The target was aspartate kinase from Chloroflexota.

Target sequence: MAGKIKAGGIIRNERLAKIGIMAAPDRPGLAFEVLQALAAVPINTQFIVQCADLHQNSHIVLCVSEDEAPAALAALEPIRATVKPEDIVHQEGAAVISVFGPDFRERPSIAASVFGAMARAQINIMAISTSISTVSCLIDGQRVDDAVVALREYFDLP

Starting binder, a 90-residue minibinder: GRPIETKEELIRELEKALERVKEAAKKGKKVEKVSMRRKNIEFQFAGGEDKTDEESIENVERQIEEVKNDPDVWEMIKELRLEAPEVKIR

The predicted pose of the binder on its target:
């Protein structure tokens, strides 16, 4: 592989619980109802993605700190009646690993390099989020050290 | 600690961290990590087992310049509510 891509740093967000609100009938306002329920506790989400599927359902995957997971699940239980997901699932021991670089906005292949590193290390990515300067992967928290090693094969990380 | 509240405060704290990294290098000590933290989050931007102390100095200097010149860098640090940088020395 050609020379490593210089990055501004790595962000570890660890000891997260992944909560999935799965297969809710797709409509405007699903994410609003979910985030409103968490905000009322209050709980800020550490990560959230939503995707609609081909069956007119929507899936919301979010993360909270492990310490907040019981309160988050309790706060979400009433929304079953209005959001009507097929299930609300959770998994402890998740982490979000992010590569940050201000130069990333000008380099369209950066995300592919992050995902290539994870694939080469056989680390399953449960969800992906990208911004102008950051590529973030939700992974098993037990794989964080392996993820960092893999990323250093592709990126010049501090 | 508390989250960094202004860009100017961040620059001052990074300059303090830079001086600690330079001092460690002068004494022949290894800079293992320079990072900013809050709760479950850690942003590491200098140090590392495969970096010399000179490279760590350069990375802290770059972080200061990025904070001054790129609003996305300050916005990220502010949004994560990161606290003042810490220097871990071996």
């Amino acid at each position: 592989m050609a020379g490593k891509i210089k990055a501004g740093g790595i962000i570890r967000n660890e000891r997260l619980a992944k909560i999935g609100i799965m297969a809710a009938p797709d409509r405007p306002g699903l994410a609003f109802e979910v985030l409103q329920a968490l905000a009322a506790v209050p709980i800020n989400t550490q990560f959230i993605v939503q995707c609609a599927d081909l069956h007119q359902n929507s899936h919301i995957v979010l993360c909270v700190s492990e310490d907040e997971a019981p309160a988050a699940l309790a706060a979400l239980e009433p929304i079953r009646a209005t959001v009507k997901p097929e299930d609300i699932v959770h998994q402890e021991g998740a982490a979000v690993i992010s590569v940050f670089g201000p130069d990333f906005r000008e380099r369209p292949s950066i995300a592919a390099s992050v995902f290539g590193a994870m694939a080469r290390a056989q680390i399953n990515i449960m969800a992906i989020s990208t911004s102008i300067s950051t590529v973030s992967c939700l992974i098993d928290g037990q794989r964080v050290d392996d993820a960092v090693v893999a990323l250093r094969e592709y990126f010049d990380l501090p | 600690g508390r989250p960094i509240e202004t860009k100017e405060e961040l620059i001052r704290e990074l300059e303090k961290a830079l001086e600690r990294v330079k001092e460690a290098a002068k004494k022949g000590k290894k800079v293992e990590k320079v990072s900013m933290r809050r709760k479950n989050i850690e942003f590491q931007f200098a140090g590392g087992e495969d970096k010399t102390d000179e490279e760590s100095i350069e990375n802290v200097e770059r972080q200061i310049e990025e904070v001054k010149n790129d609003p996305d860098v300050w916005e990220m640090i502010k949004e994560l509510r990161l606290e003042a940088p810490e220097v871990k020395i071996r």

All structures and binding changes described here are a computational model's predictions, not observations.

The first trial, F45M, was predicted to weaken binding relative to the template, the running best design. The binder's Phe45 had only grazed the target's Gly8, Gly9 and Pro158. Methionine no longer reached Gly9, though such faint contacts explain little.

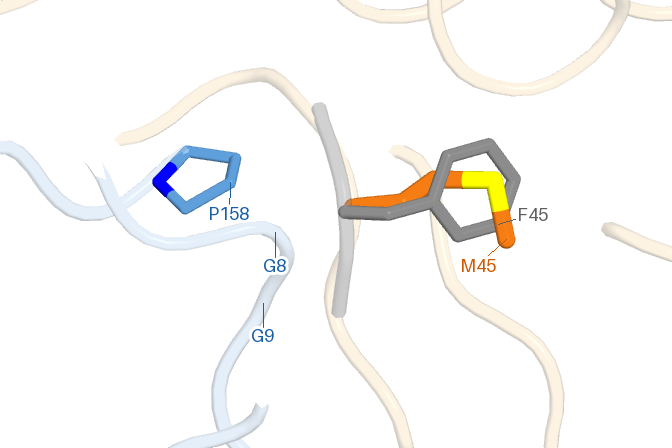
F45M beside target Gly8, Gly9 and Pro158, with the old side chain gray, the new one orange and the target blue. These views use one predicted model apiece and draw its polar contacts as dashes; the text goes by what most predictions agree on, which may be fewer bonds.

With Q44E, computed binding went down sharply. Glutamate kept the binder strand's backbone pairing with target Ile10 and formed salt bridges to Arg12 and Arg152, but lost glutamine's hydrogen bond to the Pro158 backbone. Pro158 ends the target chain, so its carboxylate may have disfavored an acidic neighbor.

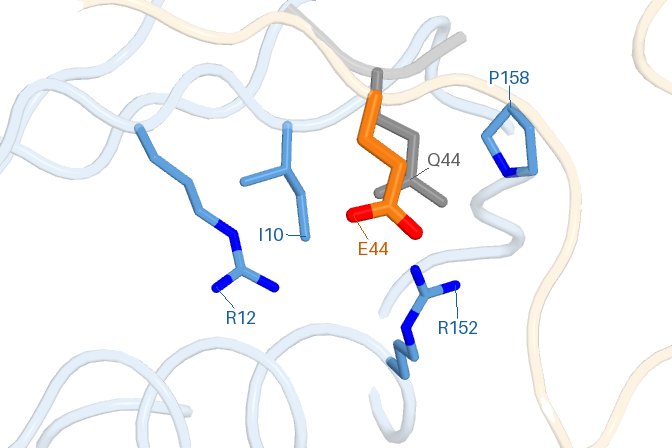
Q44E with target Ile10, Arg12, Arg152 and Pro158.

E42P+F43M+G47E was predicted to weaken binding greatly, and no reliable complex emerged. Binder Glu42 had paired backbones with target Arg12. Proline lacks the amide hydrogen for such pairing, making it a plausible but untested culprit.

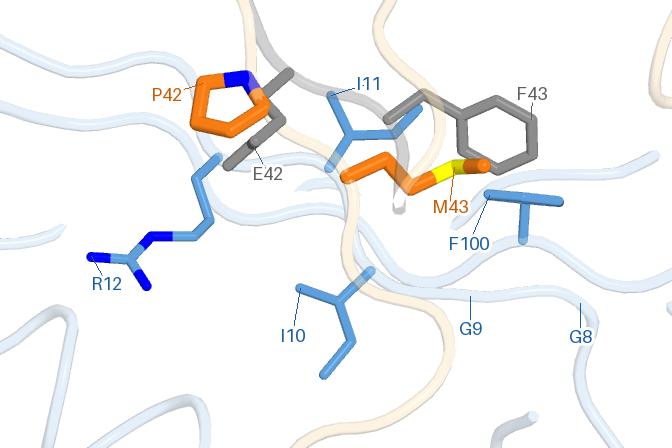
F43M and E42P with target Gly8 through Arg12 and Phe100.

F43L left computed binding about the same. Leucine gave up the target's Gly9 but still lay against Ile11 and Phe100, suggesting that this greasy patch did not require an aromatic ring.

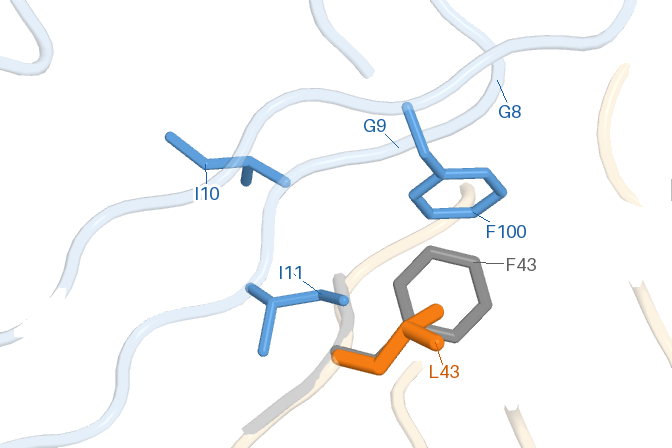
F43L with target Gly8 through Ile11 and Phe100.

Computed binding went down with Q44M. The pairing with target Ile10 survived, but methionine's side chain could not donate the hydrogen bond to Pro158. Glutamate had lost it too, so that bond probably mattered in this template.

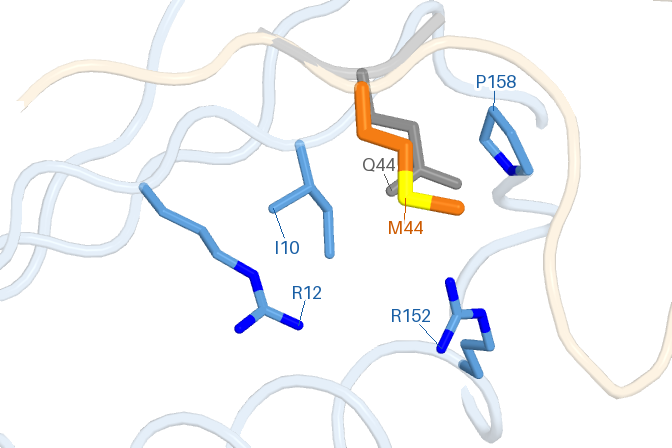
Q44M with target Ile10, Arg12, Arg152 and Pro158.

E42R+F43N+F45L was also predicted to weaken binding. Arginine kept the pairing with target Arg12, asparagine brought a polar group against Ile11 and Phe100, and both it and leucine lost touch with Gly9. Binder Asn40 also shed hydrogen bonds to the backbone of target Glu14 and Arg15. No single cause could be separated out.

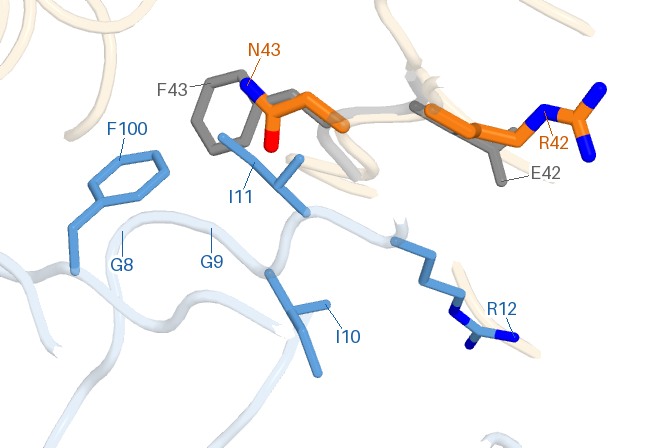
F43N and E42R with target Gly8 through Arg12 and Phe100.

After I41Q+E42Q+E66I, computed binding went down. The glutamines preserved the contacts with target Asn13 and Arg12, while isoleucine, on the binder's second helix, added Phe100 to its contact with Pro102. These contacts did not account for the decline.

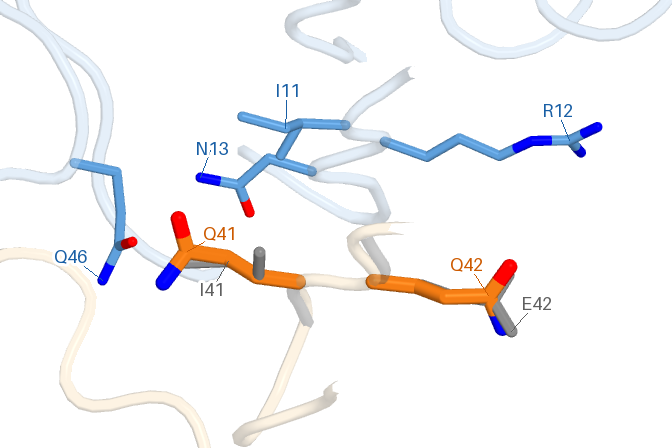
I41Q and E42Q with target Ile11, Arg12, Asn13 and Gln46.

Q44E+F45I+D72E sent computed binding far down. Position 44 lost its pairing with target Ile10, isoleucine merely brushed Pro158, and position 72 traded its salt bridge to Arg105 for contacts with Pro102 and Ser133. Binder Lys51 also lost its salt bridge to target Asp156. The interface appeared to have loosened at several points.

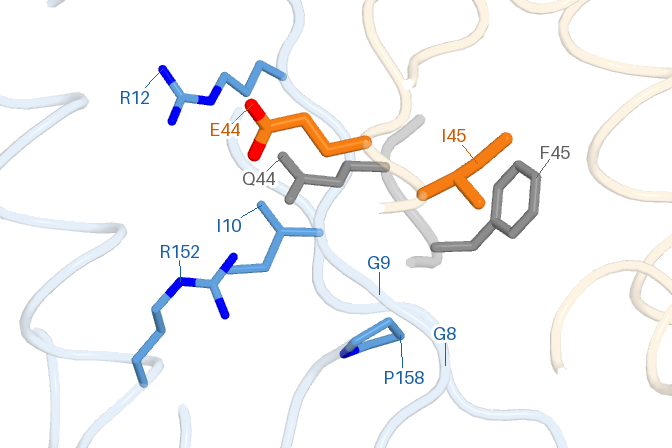
Q44E and F45I with target Gly8 through Ile10, Arg12, Arg152 and Pro158.

I4V+N40D+Q44E was predicted to weaken binding. Binder position 4 had no stable target contact before or after. Asp40 exchanged asparagine's extra hydrogen bonds to the target backbone for a salt bridge to Arg15, and Glu44 bridged to Arg152 while losing its bond to Pro158. Again, new charge pairs did not seem to repay the losses.

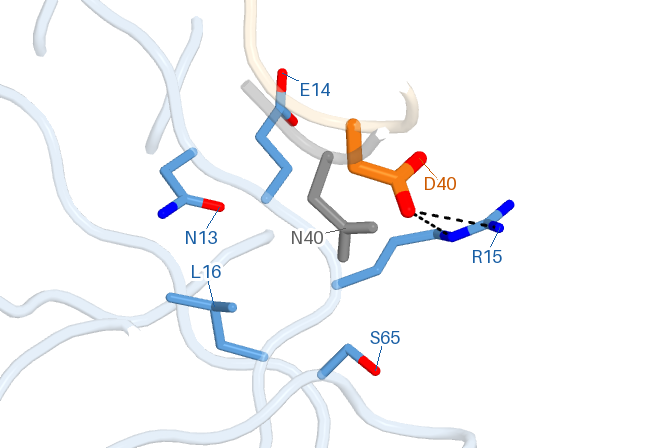
N40D with target Asn13 through Leu16 and Ser65.

With N59W, computed binding went up. Asn59, on the binder's second helix, had scarcely reached target Pro158. Tryptophan spread across Ala7, Gly8, Asp156, Leu157 and Pro158, where the two ends of the target chain lay together. Its broad ring probably buried surface that asparagine had left open. Nearby, binder Gln44 now rested on Pro158 and hydrogen-bonded to Arg12, and Lys51 bonded to the Leu157 backbone. This design became the template.

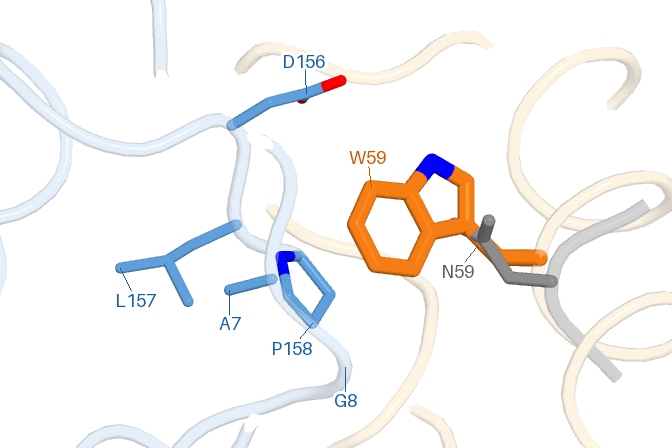
N59W with target Ala7, Gly8 and Asp156 through Pro158.

I41N+E42L+M76F was predicted to weaken binding. Asparagine added a hydrogen bond to target Asn13, leucine kept the pairing with Arg12, and phenylalanine, on the binder's third helix, reached Ile11 as well as Phe100. However, binder Gln44 lost its bond to Arg12, and removing the acid beside that arginine may have been costly.

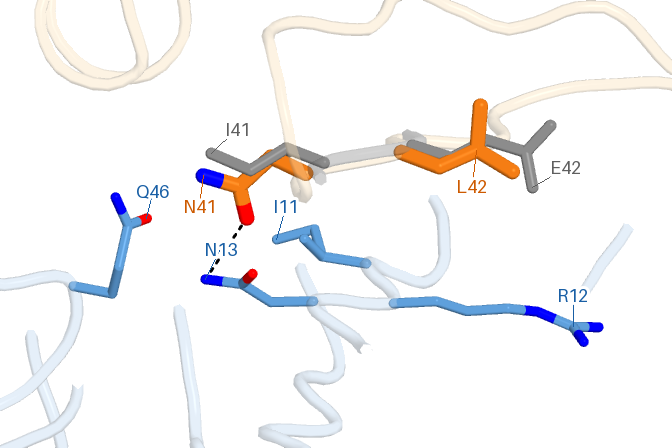
I41N and E42L with target Ile11, Arg12, Asn13 and Gln46.

Computed binding went down with Q44Y+F45V+A46V. Tyrosine lay against target Ile10 and Arg12 instead of Pro158, which both valines only skimmed. Binder Lys51 lost its salt bridge to Asp156 and approached Arg152, while binder Arg37 neared target Arg15. Those like-charge encounters may have contributed.

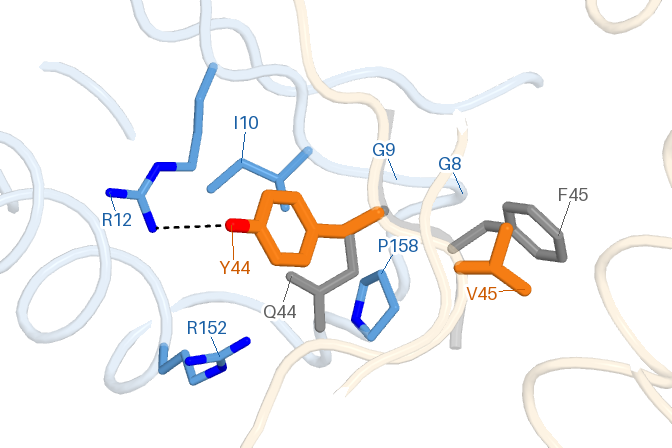
Q44Y and F45V with target Gly8 through Ile10, Arg12, Arg152 and Pro158.

N40T+F43M+L80W made no real difference to computed binding. Threonine retained backbone pairing with target Glu14 and replaced asparagine's other bonds with contacts to Asn13 and Leu16. Methionine still covered Ile11 and Phe100, but tryptophan lost leucine's contact with Ile11 and found no steady substitute.

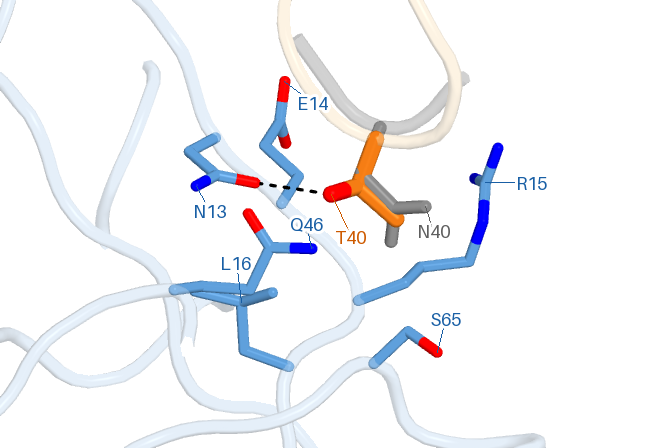
N40T with target Asn13 through Leu16, Gln46 and Ser65.

E42D+F45M+R62V was predicted to weaken binding greatly. Aspartate kept the pairing with target Arg12, and methionine barely reached Pro158. Valine removed an apparent repulsion between binder Arg62 and target Lys6, but also their packing. Binder Lys33 and Lys51 moved near target Arg12 and Arg152, respectively. The contacts did not settle which edit cost most.

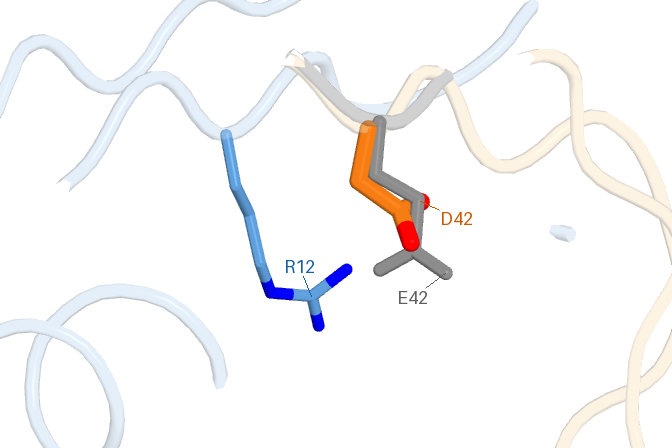
E42D with target Arg12.

Computed binding held roughly steady with N40Y+Q44M+D72Q. Tyrosine kept the pairing with target Glu14 and lay against Arg15, while methionine held on to Ile10 and Pro158. Gln72 gave up the salt bridge to Arg105, but binder Asp70 took it over. Met44 may have been tolerated here because this template already lacked the hydrogen bond to Pro158, though its companions could have masked a cost.

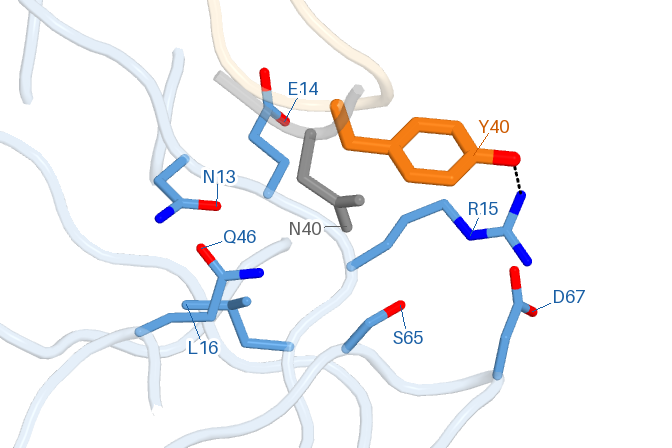
N40Y with target Asn13 through Leu16, Gln46, Ser65 and Asp67.

I41T+E66N+M76F was predicted to strengthen binding. Threonine touched the target lightly where isoleucine had leaned on Asn13, and position 66 remained marginal beside Pro102. Phenylalanine covered both Ile11 and Phe100, and binder Glu42 gained a salt bridge to Arg12. Better hydrophobic coverage and that charge pair may both have helped, but M76F had also appeared in a losing trial, so it could not take the credit alone. All three edits entered the template.

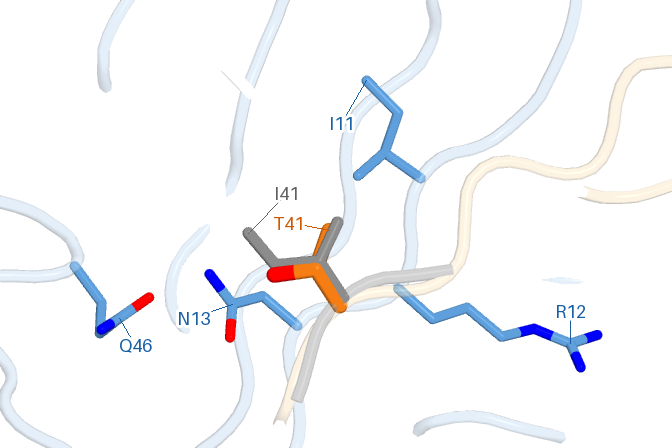
I41T with target Ile11, Arg12, Asn13 and Gln46.

With E42M+G47F+K51N, computed binding went down steeply, and the model could not place the binder with confidence. Binder Gly47 had only brushed the target, whereas Glu42 and Lys51 had formed salt bridges to Arg12 and Asp156. Removing both charges could explain the result, as could a bulky ring in a glycine loop.

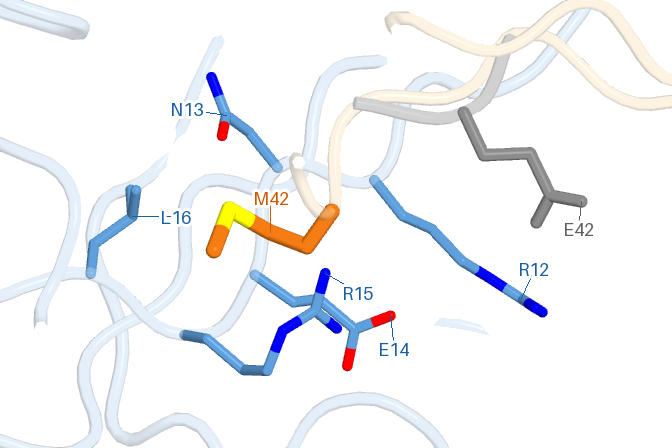
E42M laid onto the template's pose, with target Arg12 through Leu16.

The best design carried I41T+N59W+E66N+M76F. Its computed binding was far above that of the start, with a confidently modelled interface.

Final sequence: GRPIETKEELIRELEKALERVKEAAKKGKKVEKVSMRRKNTEFQFAGGEDKTDEESIEWVERQIENVKNDPDVWEFIKELRLEAPEVKIR

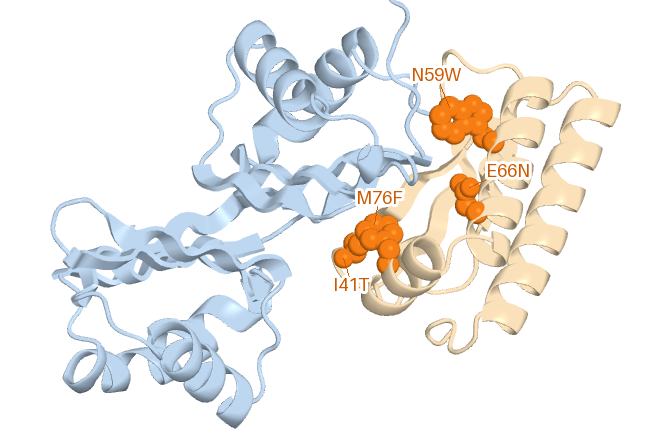
The final complex, with the target pale blue, the binder pale orange and side chains that differ from the start as orange spheres.

Overall, the predictions favored a binder whose backbone at positions 40, 42 and 44 paired with the target's Glu14, Arg12 and Ile10. Position 40 tolerated neutral polar side chains, while glutamate at 42 and glutamine at 44 were never bettered. The target's Ile11 and Phe100 suited hydrophobic cover from phenylalanine or leucine at 43, joined by Val73 and Phe76. The clearest single gain came from a broad aromatic, Trp59, across the target's chain ends. Around these, the favored design placed Lys51 against target Asp156, Arg62 along Lys6 and Ala7, and Asp70 and Asp72 against Arg105.

The predictions argued against an acid at 44, against replacing Phe45 despite its faint contacts and, less certainly, against proline in the pairing strand or removing the charges at 42 and 51. An added salt bridge was no guarantee of stronger computed binding.